# Minibinder design against a bacterial DUF4879 domain-containing protein

Target sequence: MTNKWLVSLLSVACIFSMDAYAGSHESVYKSKGTCSGRHSSITMMGQLPLQMAGEGRCVEEAQVMGNKEVRSGTCTYSIIIDPSQQPPMLQYTASCRNYGADGNTLFLRFEDNVAITQLGGVAKGTVMGGTGKFKGASGAGTIKWGTGPMDPNDPMRNDNTYEVSVKLRIP

Starting binder: MTIVAIIIFNEKTNEVGFHPYPSTKDEEKTKKEAKEIIKKIKEKHPDDGNIKTVYITADGKIKEID

This is the structural model for those sequences.
Amino acid sequence: MTNKWLVSLLSVACIFSMDAYAGSHESVYKSKGTCSGRHSSITMMGQLPLQMAGEGRCVEEAQVMGNKEVRSGTCTYSIIIDPSQQPPMLQYTASCRNYGADGNTLFLRFEDNVAITQLGGVAKGTVMGGTGKFKGASGAGTIKWGTGPMDPNDPMRNDNTYEVSVKLRIP
Amino acid sequence: MTIVAIIIFNEKTNEVGFHPYPSTKDEEKTKKEAKEIIKKIKEKHPDDGNIKTVYITADGKIKEID
């Protein structure tokens, strides 16, 4: 009537270290933040900078894998203006990397095509990969973005707000 | 006639400030705001030979802000 083997099996069955390793292969990445960038003209059509490009620096509050963290990032982007439409259209593409205090990095691409008068949009977001806890990451989602106001003391600065919602798949 | 964006361009550096506006029919308010921005830029950068300011209208025209 002794349960020595049951006690041993119960102890083994209670090793939920597999629960610690049963972390999601899928996760939702949500963030809200701001970017500040500076543009240079690439192609001029008369006085219109038909194509602009630049680099933005971003800070966001993120929720990923059940944890909150502050992340920083850098985006390289291109903006094309099509003045032949009414209203004129703005084509936006960006490649971004963001990182937390642990150095683990996520790479994203986003693109949008909106009327200039929208002052923003809901862009398609694509997860391109990552490092560390994001190694091999893929996924897709949306990035809601909005144009910030002009800084009257530095009008060459271009600010944006954004909210990311993407589904990650991590091997 | 409706201004949809203001563009501030530095001809020496190729730097661009691109600032869309909400669609509005109040052209005089928008022009007044643009002129105030130009005034502030000129106060900070008294050499105005390198800074150009234009706006885009809703029909895609580019016009210089005087």
């Amino acid at each position: 009537m002794t349960n020595k083997w049951l006690v041993s099996l119960l102890s083994v069955a209670c090793i939920f270290s597999m629960d610690a390793y049963a972390g999601s292969h899928e996760s939702v990445y949500k963030s809200k933040g701001t970017c500040s960038g500076r543009h240079s003209s690439i192609t001029m059509m008369g006085q219109l900078p038909l194509q602009m490009a630049g680099e933005g620096r971003c800070v966001e509050e993120a929720q990923v894998m059940g944890n909150k963290e502050v992340r920083s990032g850098t985006c390289t982007y291109s903006i094309i203006i099509d003045p032949s439409q009414q209203p004129p259209m703005l084509q936006y593409t960006a490649s971004c990397r963001n990182y937390g205090a642990d150095g683990n990095t996520l790479f994203l691409r986003f693109e949008d095509n909106v009327a200039i008068t929208q002052l923003g949009g809901v862009a398609k977001g694509t997860v391109m990969g990552g490092t560390g806890k994001f190694k091999g990451a893929s996924g897709a989602g949306t990035i809601k973005w909005g144009t910030g106001p002009m800084d009257p003391n530095d009008p060459m600065r271009n600010d944006n707000t954004y909210e990311v919602s993407v589904k990650l798949r991590i091997p | 006639m409706t201004i949809v964006a203001i563009i501030i361009f530095n001809e020496k550096t190729n730097e661009v400030g691109f600032h869309p506006y909400p669609s509005t029919k109040d052209e005089e308010k928008t022009k007044k705001e643009a002129k105030e921005i130009i005034k502030k830029i000129k106060e900070k950068h008294p050499d105005d030979g390198n800074i150009k300011t234009v706006y885009i209208t809703a029909d895609g025209k580019i016009k210089e802000i005087d």

All structures and binding effects described here come from computation, not from experiment.

## The second strand and neighboring loops

With A5S/P22L, this binder is predicted to grip the target far worse than the starting design, which serves as the template. Binder Ala5 and Pro22 only graze target Ile116 and Leu119, respectively. The candidate has no reliable pose, so the cause is uncertain, though losing proline may loosen the loop.

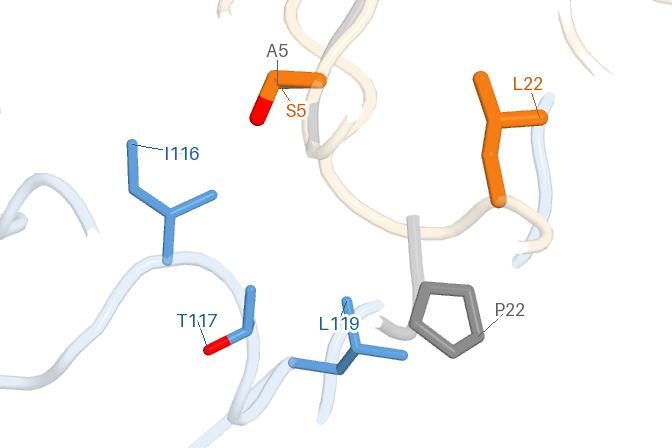
A5S/P22L overlaid on the template's pose near target Ile116, Thr117 and Leu119, with old side chains gray, new ones orange and target residues blue. The close-ups each come from a single predicted structure, whose polar contacts are dashed; a bond that most other predictions lack is treated as absent in the text.

F18M/A58E is predicted to be roughly neutral for binding, and the template stays. Binder Phe18 lies against target Met52, Ile81, Leu90 and Ile116. Methionine keeps only the Met52 contact and the backbone hydrogen bond to target Asn158, while binder Glu58 hardly reaches the target. Filling this hydrophobic patch with a ring appears to be optional.

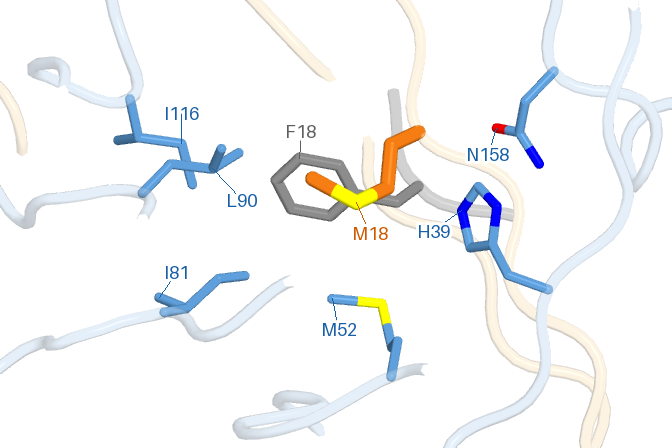
F18M beside target Met52, Ile81, Leu90, Ile116 and Asn158.

After F18P/P22V/V54A, the predicted affinity for the target is far lower, and no dependable pose emerges. Proline has no backbone amide hydrogen and fits strands poorly, so it may distort the binder where it bonds to target Asn158. The candidate also gives up Pro22 and shortens Val54, which rests on target Gln47, so the blame cannot be assigned.

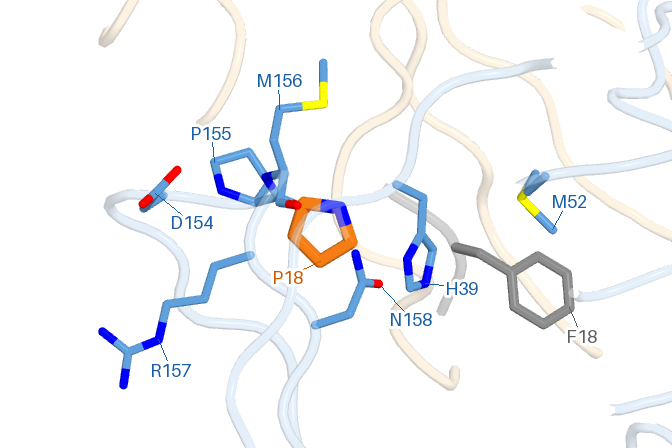
F18P overlaid on the template's pose near target His39, Met52 and Asn158.

## The edges of the interface

Against the target, F9Y/D59Y/I62N makes for a far worse binder in the prediction, with no trustworthy pose. In the template, binder Phe9 contacts target Met44 and Ile62 contacts target Leu48, while Asp59 is peripheral. Adding polar groups at two hydrophobic contacts is one possible cause.

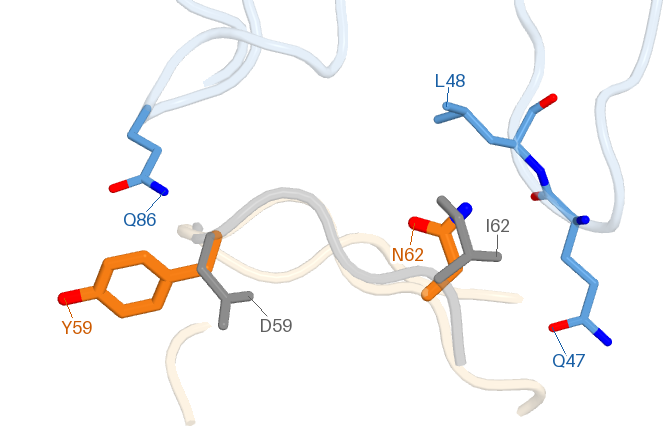
D59Y/I62N near target Gln47, Leu48 and Gln86.

With K44L/D59Q/E64Q, this binder is expected to grip the target about the same, and the template is unchanged. Binder Leu44 keeps the lysine's contact with target Asn153 and adds Pro152. Positions 59 and 64 skim the target both before and after, suggesting that these three charges matter little.

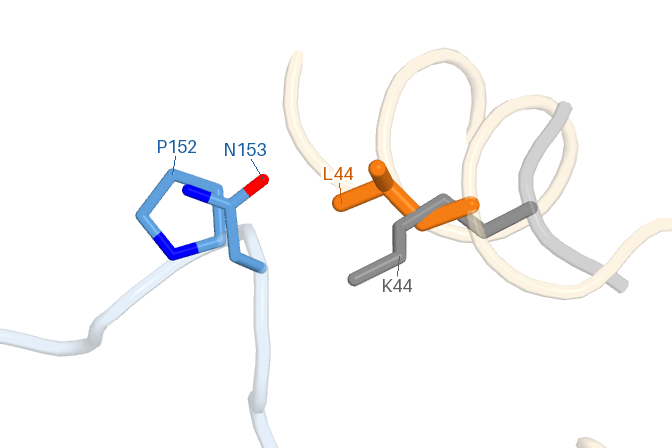
K44L beside target Pro152 and Asn153.

## The second strand and the helix

G17F/P22F is predicted to be strongly unfavorable for binding and yields no credible pose. Binder Gly17 sits close to target Pro155, Met156 and Asn158, where a phenyl ring may not fit. Replacing Pro22 could also be responsible.

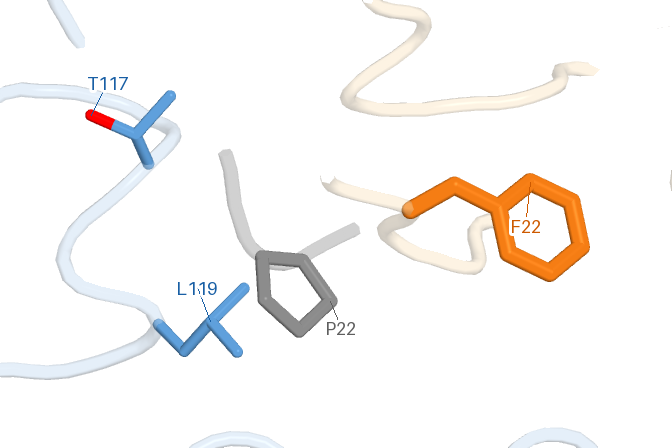
P22F overlaid on the template's pose near target Thr117 and Leu119.

After E15K/I37A, the computed affinity for the target is about the same, so the template stands. Binder position 15 trades a salt bridge with target Arg38 and contact with Met156 for a hydrogen bond to Ser40. On the helix, Ala37 still meets target Met150 and also touches Pro155. The salt bridge seems dispensable in this combination.

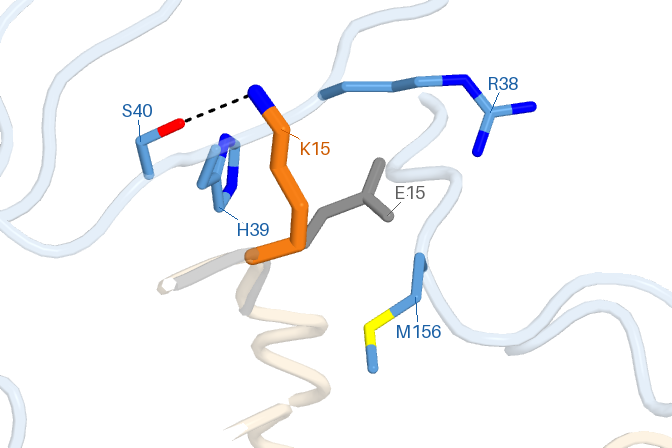
E15K among target Arg38, His39, Ser40 and Met156.

Against the target, G17F/F18M makes for a far worse predicted binder, again without a reliable pose. F18M was tolerated earlier, whereas both candidates carrying G17F fare badly. This points to crowding at binder position 17, where glycine may let the strand lie close to the target.

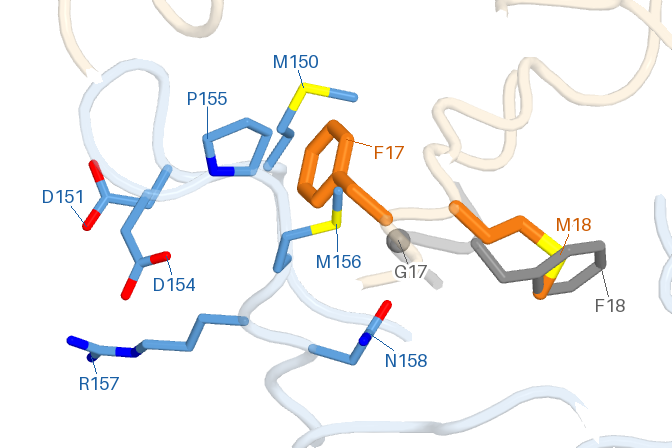
G17F/F18M overlaid on the template's pose near target Pro155, Met156 and Asn158.

With H19Q/A58L, this binder is predicted to grip the target better, and it becomes the template. Binder His19 hydrogen-bonds to the backbone of target Pro155. The more flexible glutamine bonds to the backbone of Met150 instead, while keeping contact with that residue. Binder Leu58 rests on target Pro87, which alanine scarcely reached.

Elsewhere, binder Ala5 and Ile41 gain contacts with target Ile116 and Pro152, respectively, and Phe18 loses its bond to target Asn158. Either substitution could account for the gain.

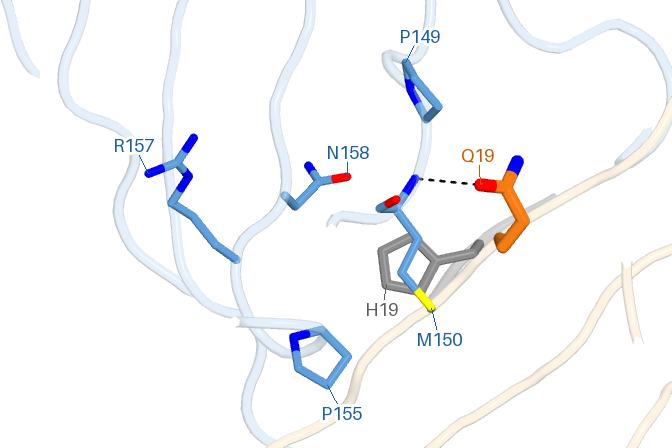
H19Q near target Met150, Pro155 and Asn158.

F9R/P20K is computed to be roughly neutral for binding and is not adopted. Binder Arg9 preserves the contact with target Met44 and adds a hydrogen bond to Ser41. Binder Lys20 keeps proline's contacts with target Ile116 and Leu119 and bonds to Tyr92, Thr147 and the Gln118 backbone. The cost of stripping water from charged groups may offset the new bonds.

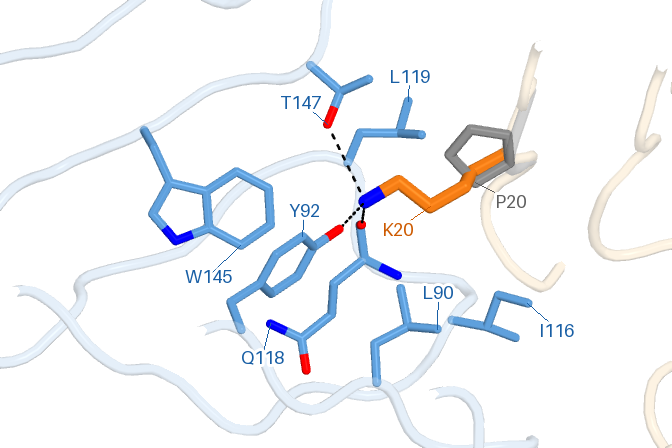
P20K among target Tyr92, Ile116, Gln118, Leu119 and Thr147.

After Q19A/I41L, the predicted affinity for the target is lower. Binder Ala19 still touches target Met150, but its side chain cannot hydrogen-bond. Leu41 retains target Pro155 and loses Pro152. Binder Pro20, Ser23 and Lys40 also shed contacts. The result is consistent with a useful Gln19 bond, although the helix substitution may matter as much.

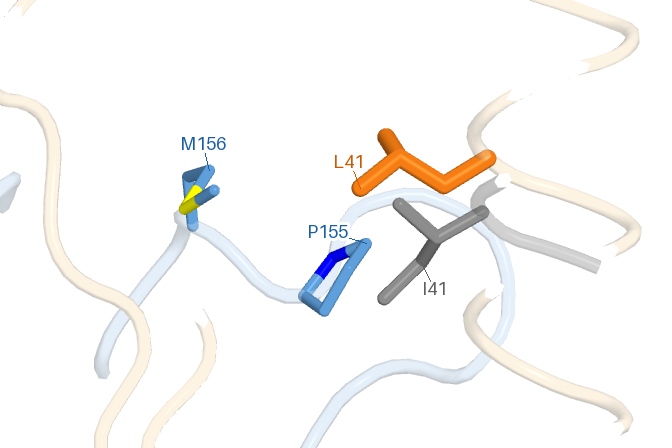
I41L near target Pro155 and Met156, with the template overlaid on the new pose.

Against the target, E15D/I37R is predicted to make a far worse binder. The contacts explain little of this. Binder Asp15 keeps the salt bridge to target Arg38 and Arg37 still meets target Met150, while Lys40 loses target Pro152. A long, charged side chain may suit the surroundings of Met150 poorly, or aspartate may weaken the binder's strand.

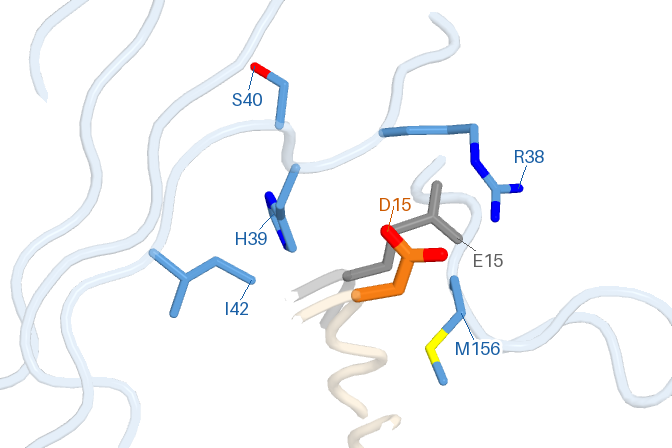
E15D near target Arg38, Ser40 and Met156.

## The outer strand and loops

With S23L/I62A, this binder is expected to grip the target better, and both substitutions enter the template. Binder Leu23 offers target Thr117 more nonpolar surface than serine does. The smaller Ala62 keeps target Leu48 and adds Gln47, perhaps by allowing a closer approach.

Binder Val16 loses contact with target Pro49, but both Val16 and Phe18 gain backbone hydrogen bonds to target Asn158, and binder His45 bonds to the backbone of target Pro152. The benefit may lie in how the whole binder settles.

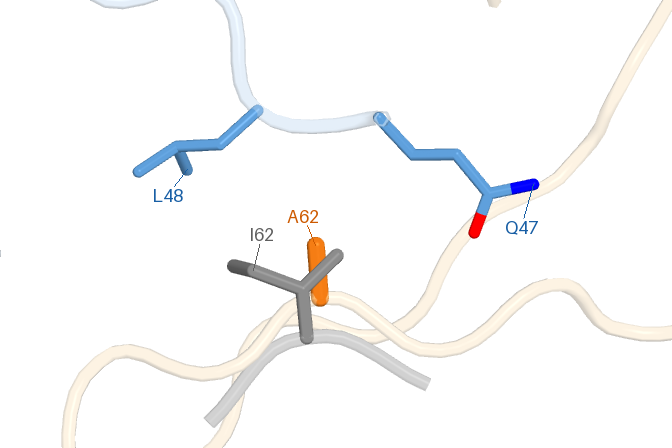
I62A beside target Gln47 and Leu48.

I37W/L58A/E64S is predicted to be unfavorable for binding. Binder Trp37 keeps target Met150 but loses Pro152, as does neighboring Lys40. Ala58 gives up the packing on target Pro87, and Ser64 keeps a hydrogen bond to target Gln47 but loses the backbone one. All three sites lose something, so none can be singled out.

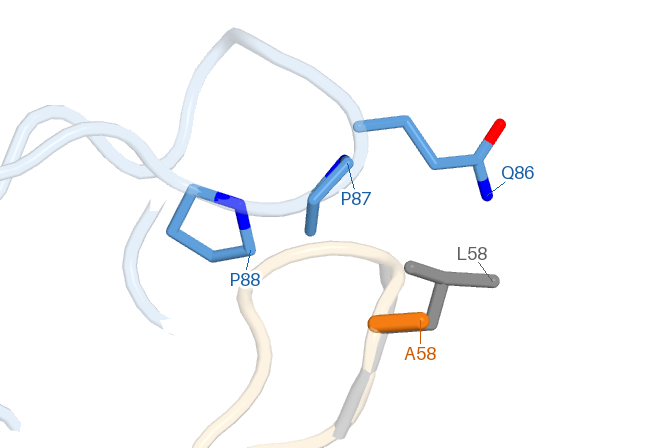
L58A beside target Gln86, Pro87 and Pro88.

## The paired strands and their surroundings

After P20K/Y21F, the modelled affinity for the target is about the same, and the template is retained. Binder Lys20 again bonds to target Tyr92 and the Gln118 backbone, and exchanges proline's Leu119 contact for Ile116. Position 21 only brushes the target with either ring. Once more, lysine's extra hydrogen bonds bring no evident benefit.

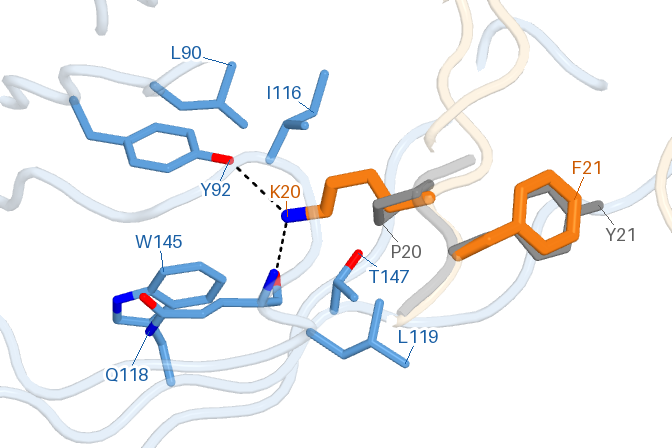
P20K/Y21F near target Tyr92, Ile116, Gln118 and Thr147.

Against the target, A5V/N14Q/A62L makes for a far worse binder by prediction. Binder Gln14 keeps the backbone pairing with target Ser41 and bonds to it further, and Val5 adds target Thr117 to its Ile116 contact. However, binder Leu62 loses target Gln47, while Val4, Ile8 and Leu23 lose target Ile116, Pro155 and Thr117, respectively. The larger side chains may shift the binder, though these changes do not clearly explain so large a drop.

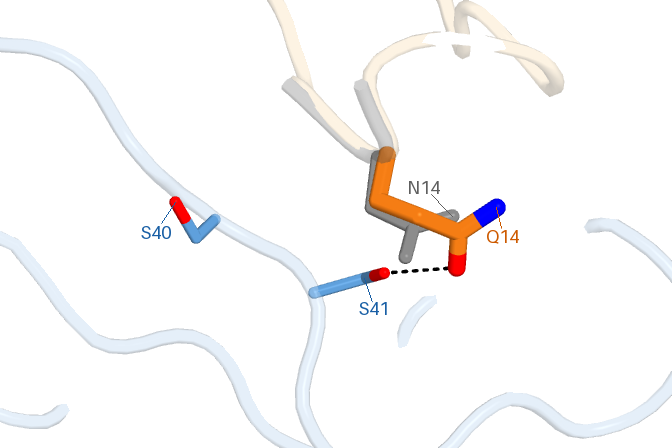
N14Q beside target Ser40 and Ser41.

With F9R/F18L/Y21F, this binder is predicted to grip the target better, and it becomes the template. Binder Phe9 has only slight contact in the preceding template, whereas Arg9 lies along target Met44 and hydrogen-bonds to Ser41. Leu18 keeps the backbone bond to target Asn158 but drops the ring's contacts with Leu90 and Ile116. Phe21 remains peripheral.

F9R and Y21F each appeared in a neutral candidate with P20K. The gain could therefore reflect F18L, the retention of Pro20 or the combination.

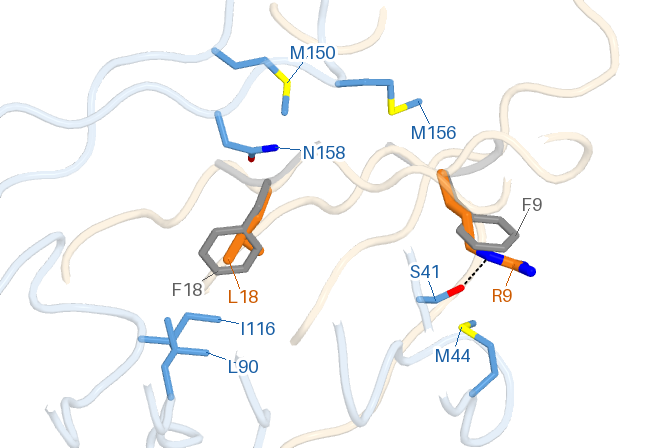
F9R/F18L near target Ser41, Met44, Leu90, Ile116 and Asn158.

## The overall complex

The best design carries F9R/F18L/H19Q/Y21F/S23L/A58L/I62A. It is predicted to bind far better than the starting design, with a confidently modelled interface.

Final binder: MTIVAIIIRNEKTNEVGLQPFPLTKDEEKTKKEAKEIIKKIKEKHPDDGNIKTVYITLDGKAKEID

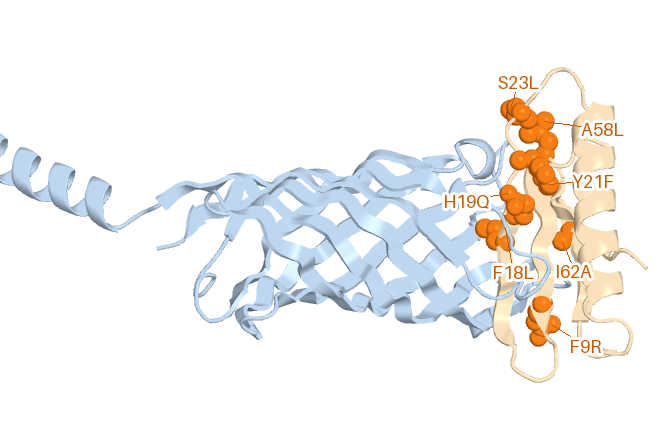
The final complex, with the target pale blue, the binder pale orange and side chains that differ from the start shown as orange spheres.

## What the target wants

The predictions favor a binder strand that pairs through its backbone, with Asn14 and Val16 meeting target Ser41 and His39, and positions 16 and 18 bonding to target Asn158. Glycine is the safest choice at 17, and leucine can replace the ring at 18. Beside this strand, the favored design uses Arg9 to reach target Ser41 and Met44, and Gln19 to bond to the backbone of target Met150.

Nonpolar contacts surround the strand. Binder Val4, Ala5, Pro20, Pro22 and Leu23 cover target Ile116, Thr117 and Leu119. Binder Ile8 and Ile41 meet the target loop containing Met150, Pro152 and Pro155. Leucine at 58 reaches target Pro87, and a small alanine at 62 fits against target Gln47 and Leu48.

The predictions argue against phenylalanine at 17, proline at 18, replacing Pro22, and arginine or tryptophan at 37, although each was tested only alongside other substitutions. Extra hydrogen bonds from positions 14 and 20 do not by themselves signal higher predicted affinity.